The target is Ribonuclease VapC, from the PVC group.

Target sequence: MTVFVDTFALIAWLNPRDNAHGAVAAYLDGFSGQLVTTEWVLMDLADALAAPEARSTAVAFLKAVRADPLFEVVGYVPTAYQAGFDLFAARTDKSWSLTDCLSFGVMTARGLTEALTADHHFEQAGFRAIFKK

Starting minibinder sequence: MPILIKFKEKQPLQVLLHVAIRIYGARMLKDAKIGGYDALARSKKEGITLLYDPIEDKYYFLVDDEEKAKKVAELLNKIGLKAKAKFEEFKER

Predicted structure:
């Protein structure tokens, strides 16, 4: 079983006070499947954790993700960027971030249908947002 | 026989849990204790347990044997957690 990981789930995992922490922790506990994310999601996470007091945790976590053999990080692939950017540019009717559009492009290319997120934009794009109520 | 892997400084719990759960297949534990330590996550298959010492306010990895402990410490150092290579034999309290 392979699921896509959005910034939402990573922030919720790293912050025990996040409203979604319990749900994300429960999902990851006992999940033996593959996780997929992108370098752009990890950049988004790193930007969210830019404060000096969070910096060492962010750096250690990013390295731990790359050491996780069942956690694929899709690299800075020009064709993947272009697909996401084209989607972003075309959907002027949506409030989808560029990061989300890049994620949607990767998910489509990989045949992934489920994401660890509560972001309703994933549902608008035709994916299941696992933590959306 | 069992080896404690210590860290030079207190590490973020959620990073240590990610390593335990994702890399070593550990499962989270509730209200578990081993020899006076809180046992937070354990993989019986890999012979690794994440411990919390409430007296010292520190986290350790408890590993079944020295050969495995060396490999675990190597991975922890590769990801920047500064795990100390010197191992201590585990003693119950």
């Amino acid at each position: 079983m392979t699921v896509f990981v959005d910034t939402f789930a990573l922030i919720a995992w790293l912050n025990p006070r996040d409203n979604a922490h319990g749900a994300v922790a429960a999902y990851l506990d006992g999940f033996s499947g593959q996780l997929v994310t992108t370098e752009w999601v990890l950049m988004d996470l790193a930007d969210a954790l830019a404060a000096p007091e969070a910096r060492s945790t962010a750096v250690a976590f990013l390295k731990a993700v790359r050491a996780d053999p069942l956690f694929e990080v899709v690299g800075y692939v020009p064709t993947a960027y272009q697909a996401g950017f084209d989607l972003f540019a075309a959907r002027t009717d949506k409030s989808w971030s560029l990061t989300d559009c890049l994620s949607f492009g990767v998910m489509t290319a990989r045949g992934l249908t489920e994401a660890l997120t509560a972001d309703h934009h994933f549902e608008q794009a035709g994916f299941r947002a696992i933590f959306k109520k | 026989m069992p080896i404690l892997i210590k860290f030079k400084e207190k590490q973020p719990l959620q990073v240590l849990l990610h390593v335990a759960i994702r890399i070593y297949g550990a499962r989270m534990l509730k209200d578990a204790k081993i020899g006076g330590y809180d046992a937070l996550a354990r993989s019986k298959k890999e012979g690794i347990t994440l411990l919390y010492d409430p007296i010292e306010d520190k986290y350790y990895f408890l590993v079944d044997d020295e050969e495995k402990a060396k490999k675990v410490a190597e991975l922890l150092n590769k990801i920047g957690l500064k795990a100390k290579a010197k191992f201590e034999e585990f003693k119950e309290r």

All structures and outcomes here are computed rather than measured, with each effect resting on how the predicted interface scores.

The first variant changes the binder's I to K at position 23 and L to I at position 75, and it ranks far worse than the starting design, which remains the parent. I23 rests against target A67 and D68, and L75 grazes A67, but neither replacement keeps a stable contact. Lost nonpolar packing is a plausible cause, though the two mutations cannot be separated.

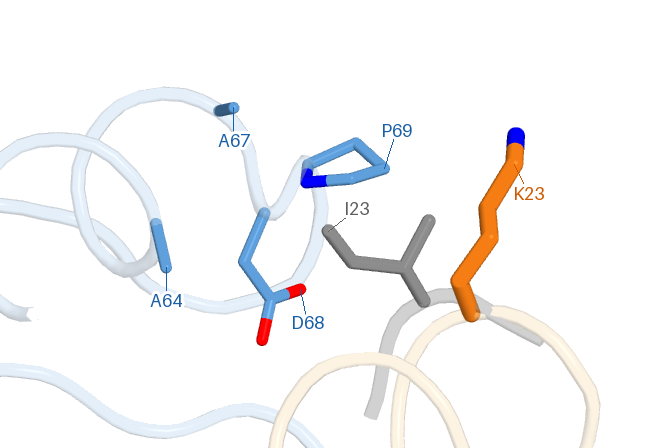
I to K at position 23 near target A64, A67 and D68, with the old side chain gray, the new one orange and target residues blue. Dashes in these pictures mark polar contacts in a single prediction; some don't hold up in repeat predictions, and the text doesn't count them.

With V to I at position 15 and R to Q at position 27, computed binding drops sharply. In the parent, V15 in the first helix sits against target A60 and F61, while R27, in a loop, forms a salt bridge with target D29 and touches G30. The variant cannot be placed reliably on the target, so there are no new contacts to show which mutation is responsible.

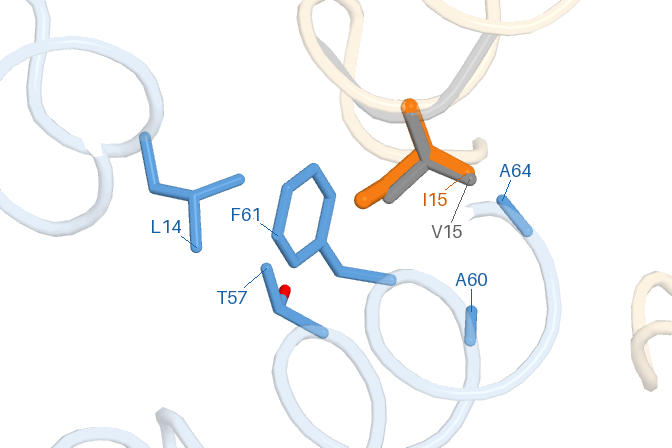
V to I at position 15, with target T57, A60 and F61.

A lone mutation, R to L at position 27, is inferior by the score. Leucine cannot form the salt bridge and only brushes target D29 and G30. It may fit this polar loop less well, and a new contact between binder I79 and target A60 does not compensate.

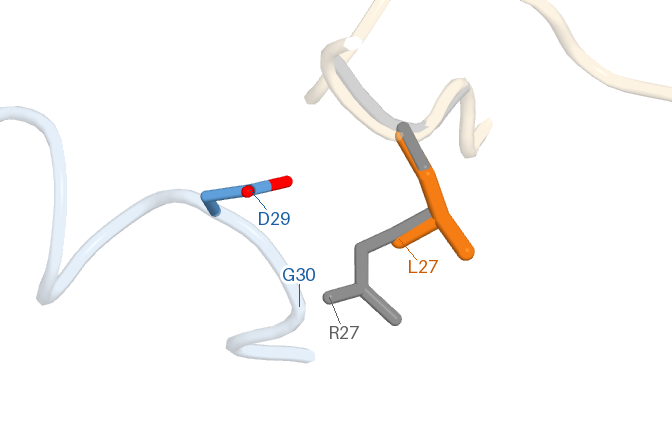
R to L at position 27, beside target D29 and G30.

Changing A to S at position 85 comes out ahead in the prediction, and this variant becomes the parent. Neither side chain makes a lasting contact with the target from this loop. Binder I79 gains a contact with target A60, but the preceding variant had that too, so the contacts do not explain the gain.

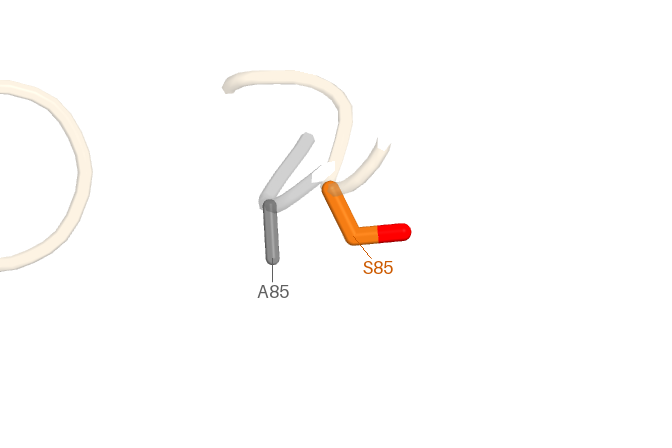
A to S at position 85, with no target residue close enough to draw.

Next, Q to R at position 14 underperforms badly in silico. Q14, in the first helix, makes backbone hydrogen bonds with target W13 and lies against W13, L14 and P16. Arginine loses those bonds and the P16 contact, reaching target H21 and pairing with D29 instead. Binder R27 and M28 lose their salt bridge and backbone hydrogen bond to D29, suggesting that the new charge disrupts an existing network.

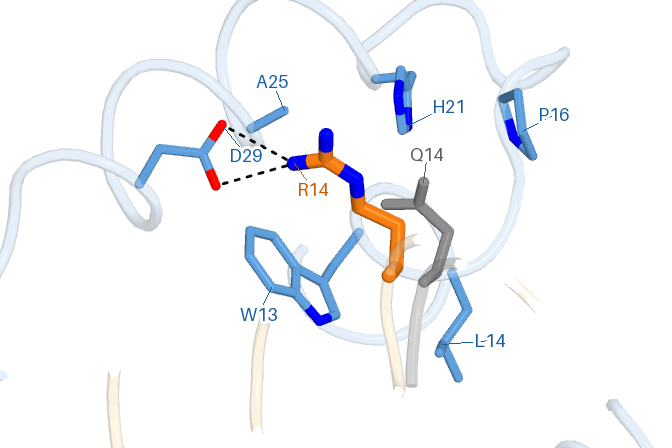
Q to R at position 14, with target W13, L14, P16, H21 and D29.

The conservative mutation R to K at position 27 ranks worse. Lysine keeps the positive charge but trades the salt bridge and G30 contact for a hydrogen bond to the backbone of target D29. Binder I79 also loses target A60. Charge alone apparently does not reproduce what arginine does here.

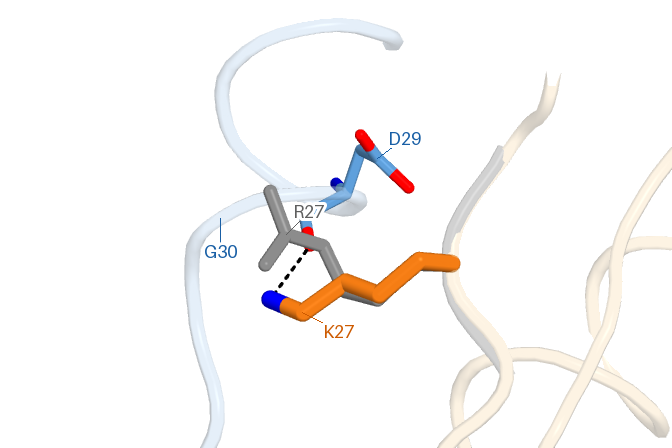
R to K at position 27, beside target D29 and G30.

Computed binding goes down with L to F at position 81. This loop residue moves from a glancing contact with target A60 to a firm one, but binder I79 loses A60 and Q14 no longer nestles against target W13. The larger ring may gain its contact by unsettling others.

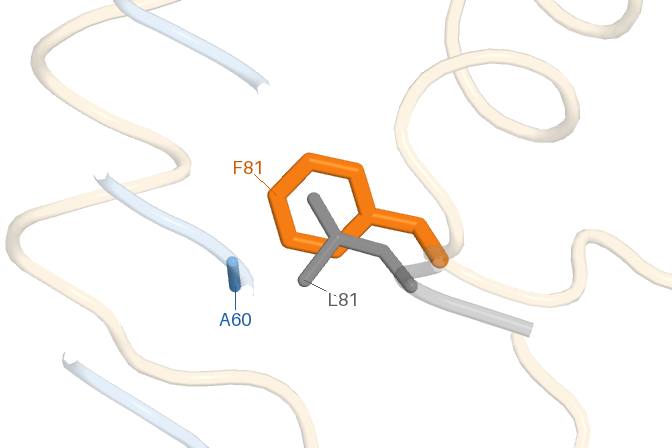
L to F at position 81, next to target A60.

The variant with Q to Y at position 14 and H to M at position 18 is superior by the score, and both mutations are carried forward. Y14 keeps a backbone hydrogen bond to target W13 and the contacts with W13, L14 and P16, and adds packing and a hydrogen bond with H21. Farther along the helix, H18 touched target F61, A64 and F71 and hydrogen-bonded to D68, whereas M18 lies against W13 and F61. Greasier side chains may suit this largely nonpolar surface, but the credit belongs to the pair.

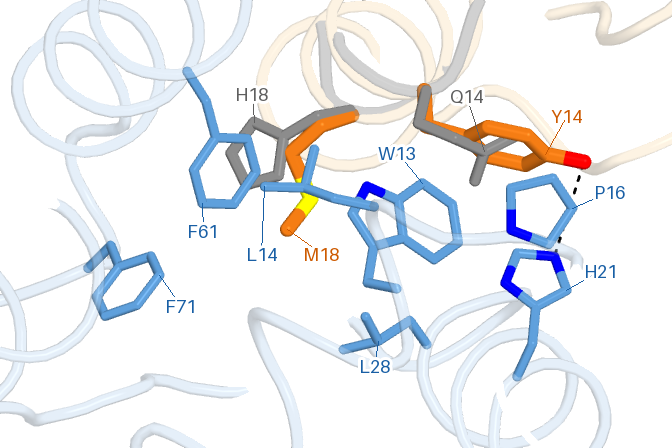
Q to Y at position 14 and H to M at position 18, with target W13, P16, H21, F61 and F71.

Mutating R to H at position 22 leaves the design far behind in the prediction. From the first helix, R22 hydrogen-bonds to the backbone of target F31, G33 and L70, leans on L35 and forms a salt bridge with D68. The variant has no trustworthy modelled placement, but the shorter, mostly neutral histidine probably cannot span these partners.

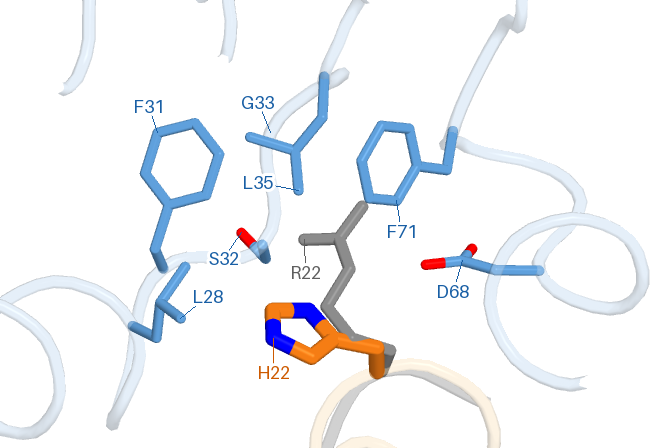
R to H at position 22, laid onto the earlier design's pose, with target F31, G33, L35 and D68.

A variant with M to F at position 18 outperforms the parent in silico and replaces it. Phenylalanine keeps methionine's contacts with target W13 and F61 and extends to A64, V65 and F71. A broad, rigid ring appears to fill this hydrophobic pocket more completely, and this time a single mutation accounts for the gain.

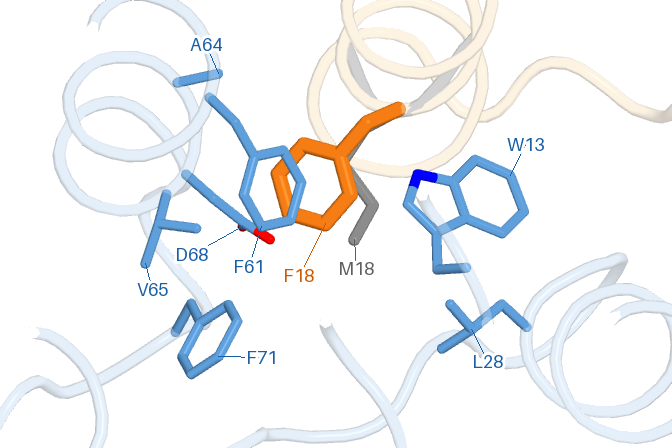
M to F at position 18, among target W13, F61, A64, V65 and F71.

With Y to L at position 14, computed binding is essentially unchanged, and the parent keeps Y14. Leucine touches the same target residues, W13, L14, P16 and H21, and preserves the backbone hydrogen bond. Tyrosine's ring and hydroxyl therefore seem dispensable.

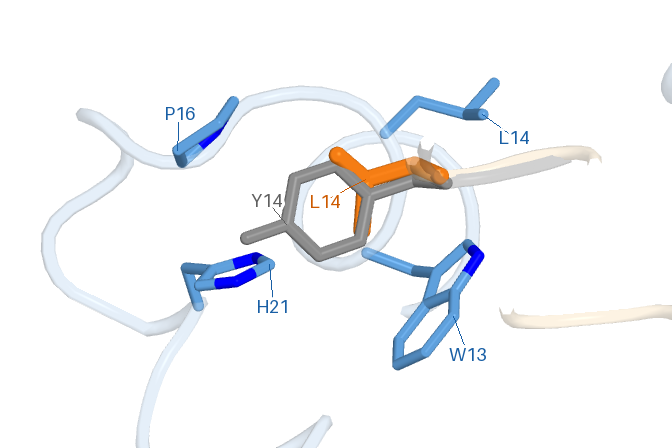
Y to L at position 14, with target W13, L14, P16 and H21.

Combining R to Q at position 22 with R to P at position 27 ranks far worse. Q22 reduces arginine's network to a hydrogen bond with target D68, and P27 scarcely reaches D29. Binder I21 and M28 pick up target W13 and A25 respectively, while I79 loses A60 and A67. The result fits an anchoring role for R22, though proline may also contribute by constraining the loop.

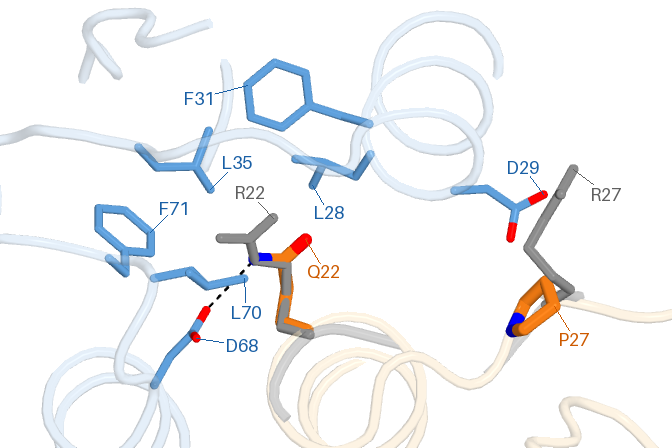
R to Q at position 22 and R to P at position 27, with target D29, F31, L35, D68 and L70.

The mutation Y to M at position 14 scores about level with the parent and is not kept. Methionine retains the backbone hydrogen bond and covers the same patch of target W13, L14, P16 and H21. This position seems to accept uncharged, fairly bulky side chains of varied shape.

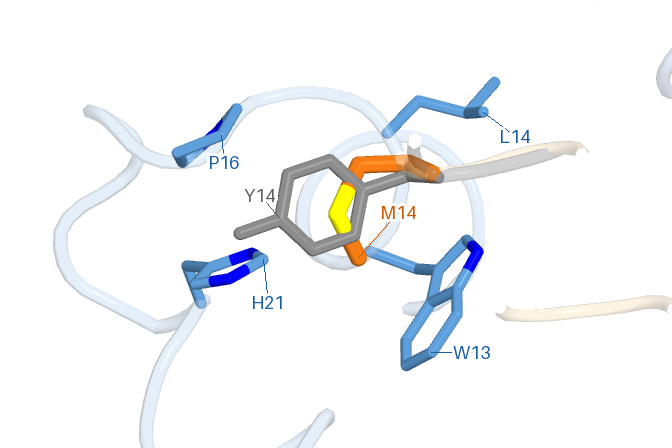
Y to M at position 14, with target W13, L14, P16 and H21.

Together, I to V at position 3 and R to D at position 27 rank about the same as the parent, which stays. Position 3, in the first strand, has no persistent target contact before or after. D27 replaces the salt bridge with a like charge near target D29, and binder I79 loses target A67. The contacts do not explain this tolerance. V3 might offset a cost, but the salt bridge cannot be called essential.

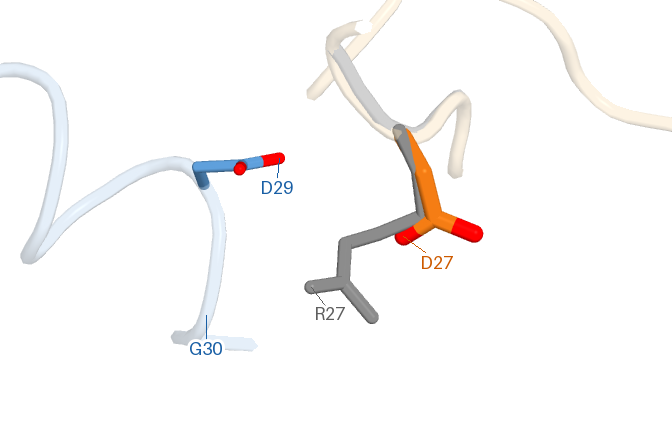
R to D at position 27, beside target D29 and G30.

Changing F to V at position 18 is far inferior by the score. The prediction no longer settles on a dependable binding position. Valine is hydrophobic but probably too short to fill the space that phenylalanine occupies between target W13, F61, A64, V65 and F71.

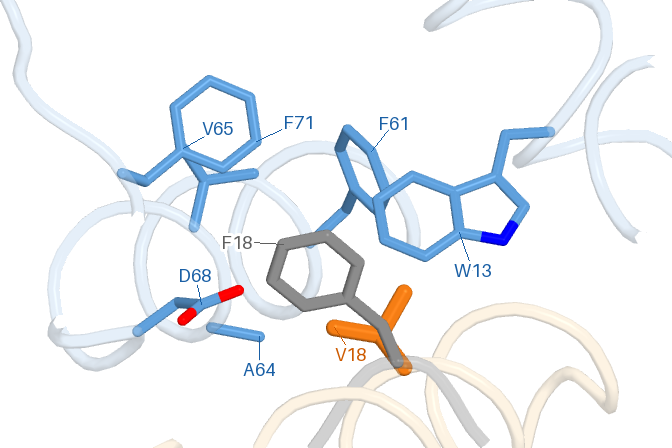
F to V at position 18, among target W13, F61, V65 and F71.

With L to H at position 17 and R to G at position 27, the variant comes out behind in the prediction. H17 still meets target W13, as leucine did, but is more polar. G27 loses the salt bridge and G30 contact and just skims D29, while binder M28 gains target A25. Either mutation could be responsible, and neither is kept.

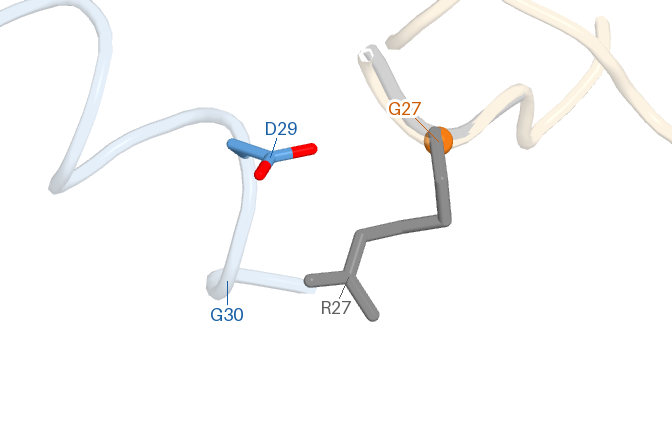
R to G at position 27, beside target D29 and G30.

The best design carries Q to Y at position 14, H to F at position 18 (by way of M) and A to S at position 85. It ranks far better than the start, with a confidently predicted interface.

Final sequence: MPILIKFKEKQPLYVLLFVAIRIYGARMLKDAKIGGYDALARSKKEGITLLYDPIEDKYYFLVDDEEKAKKVAELLNKIGLKAKSKFEEFKER

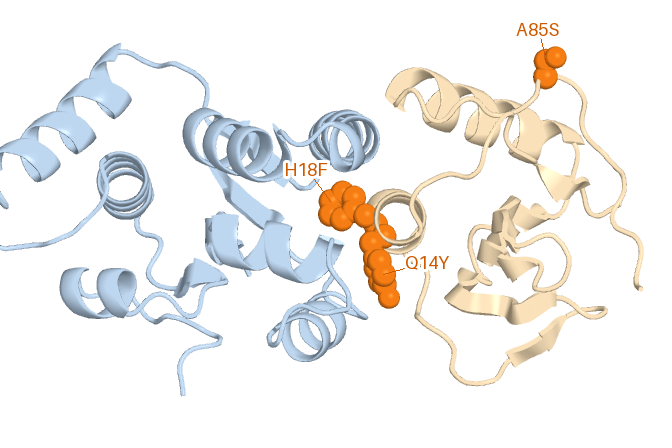
The whole final complex, with the target pale blue, the binder pale orange and side chains that differ from the start as orange spheres.

Against this target, the predictions favor a binder helix with two anchors: a large hydrophobic side chain at position 18, preferably F, in the pocket of target W13, F61, A64, V65 and F71, and R22 linking target D68 to the backbone of F31, G33 and L70. Position 14 does about equally well with Y, L or M against target W13, L14, P16 and H21.

Around these, the favored design keeps nonpolar V15, L17, I23 and I79 against the target's helices, although none was mutated alone. R27 is preferred to L or K beside target D29, but its charge is not a proven requirement, and S85 helps for reasons the contacts do not reveal. The predictions argue against a small side chain at position 18, shorter replacements for R22, arginine at position 14 and a bulky phenylalanine at position 81.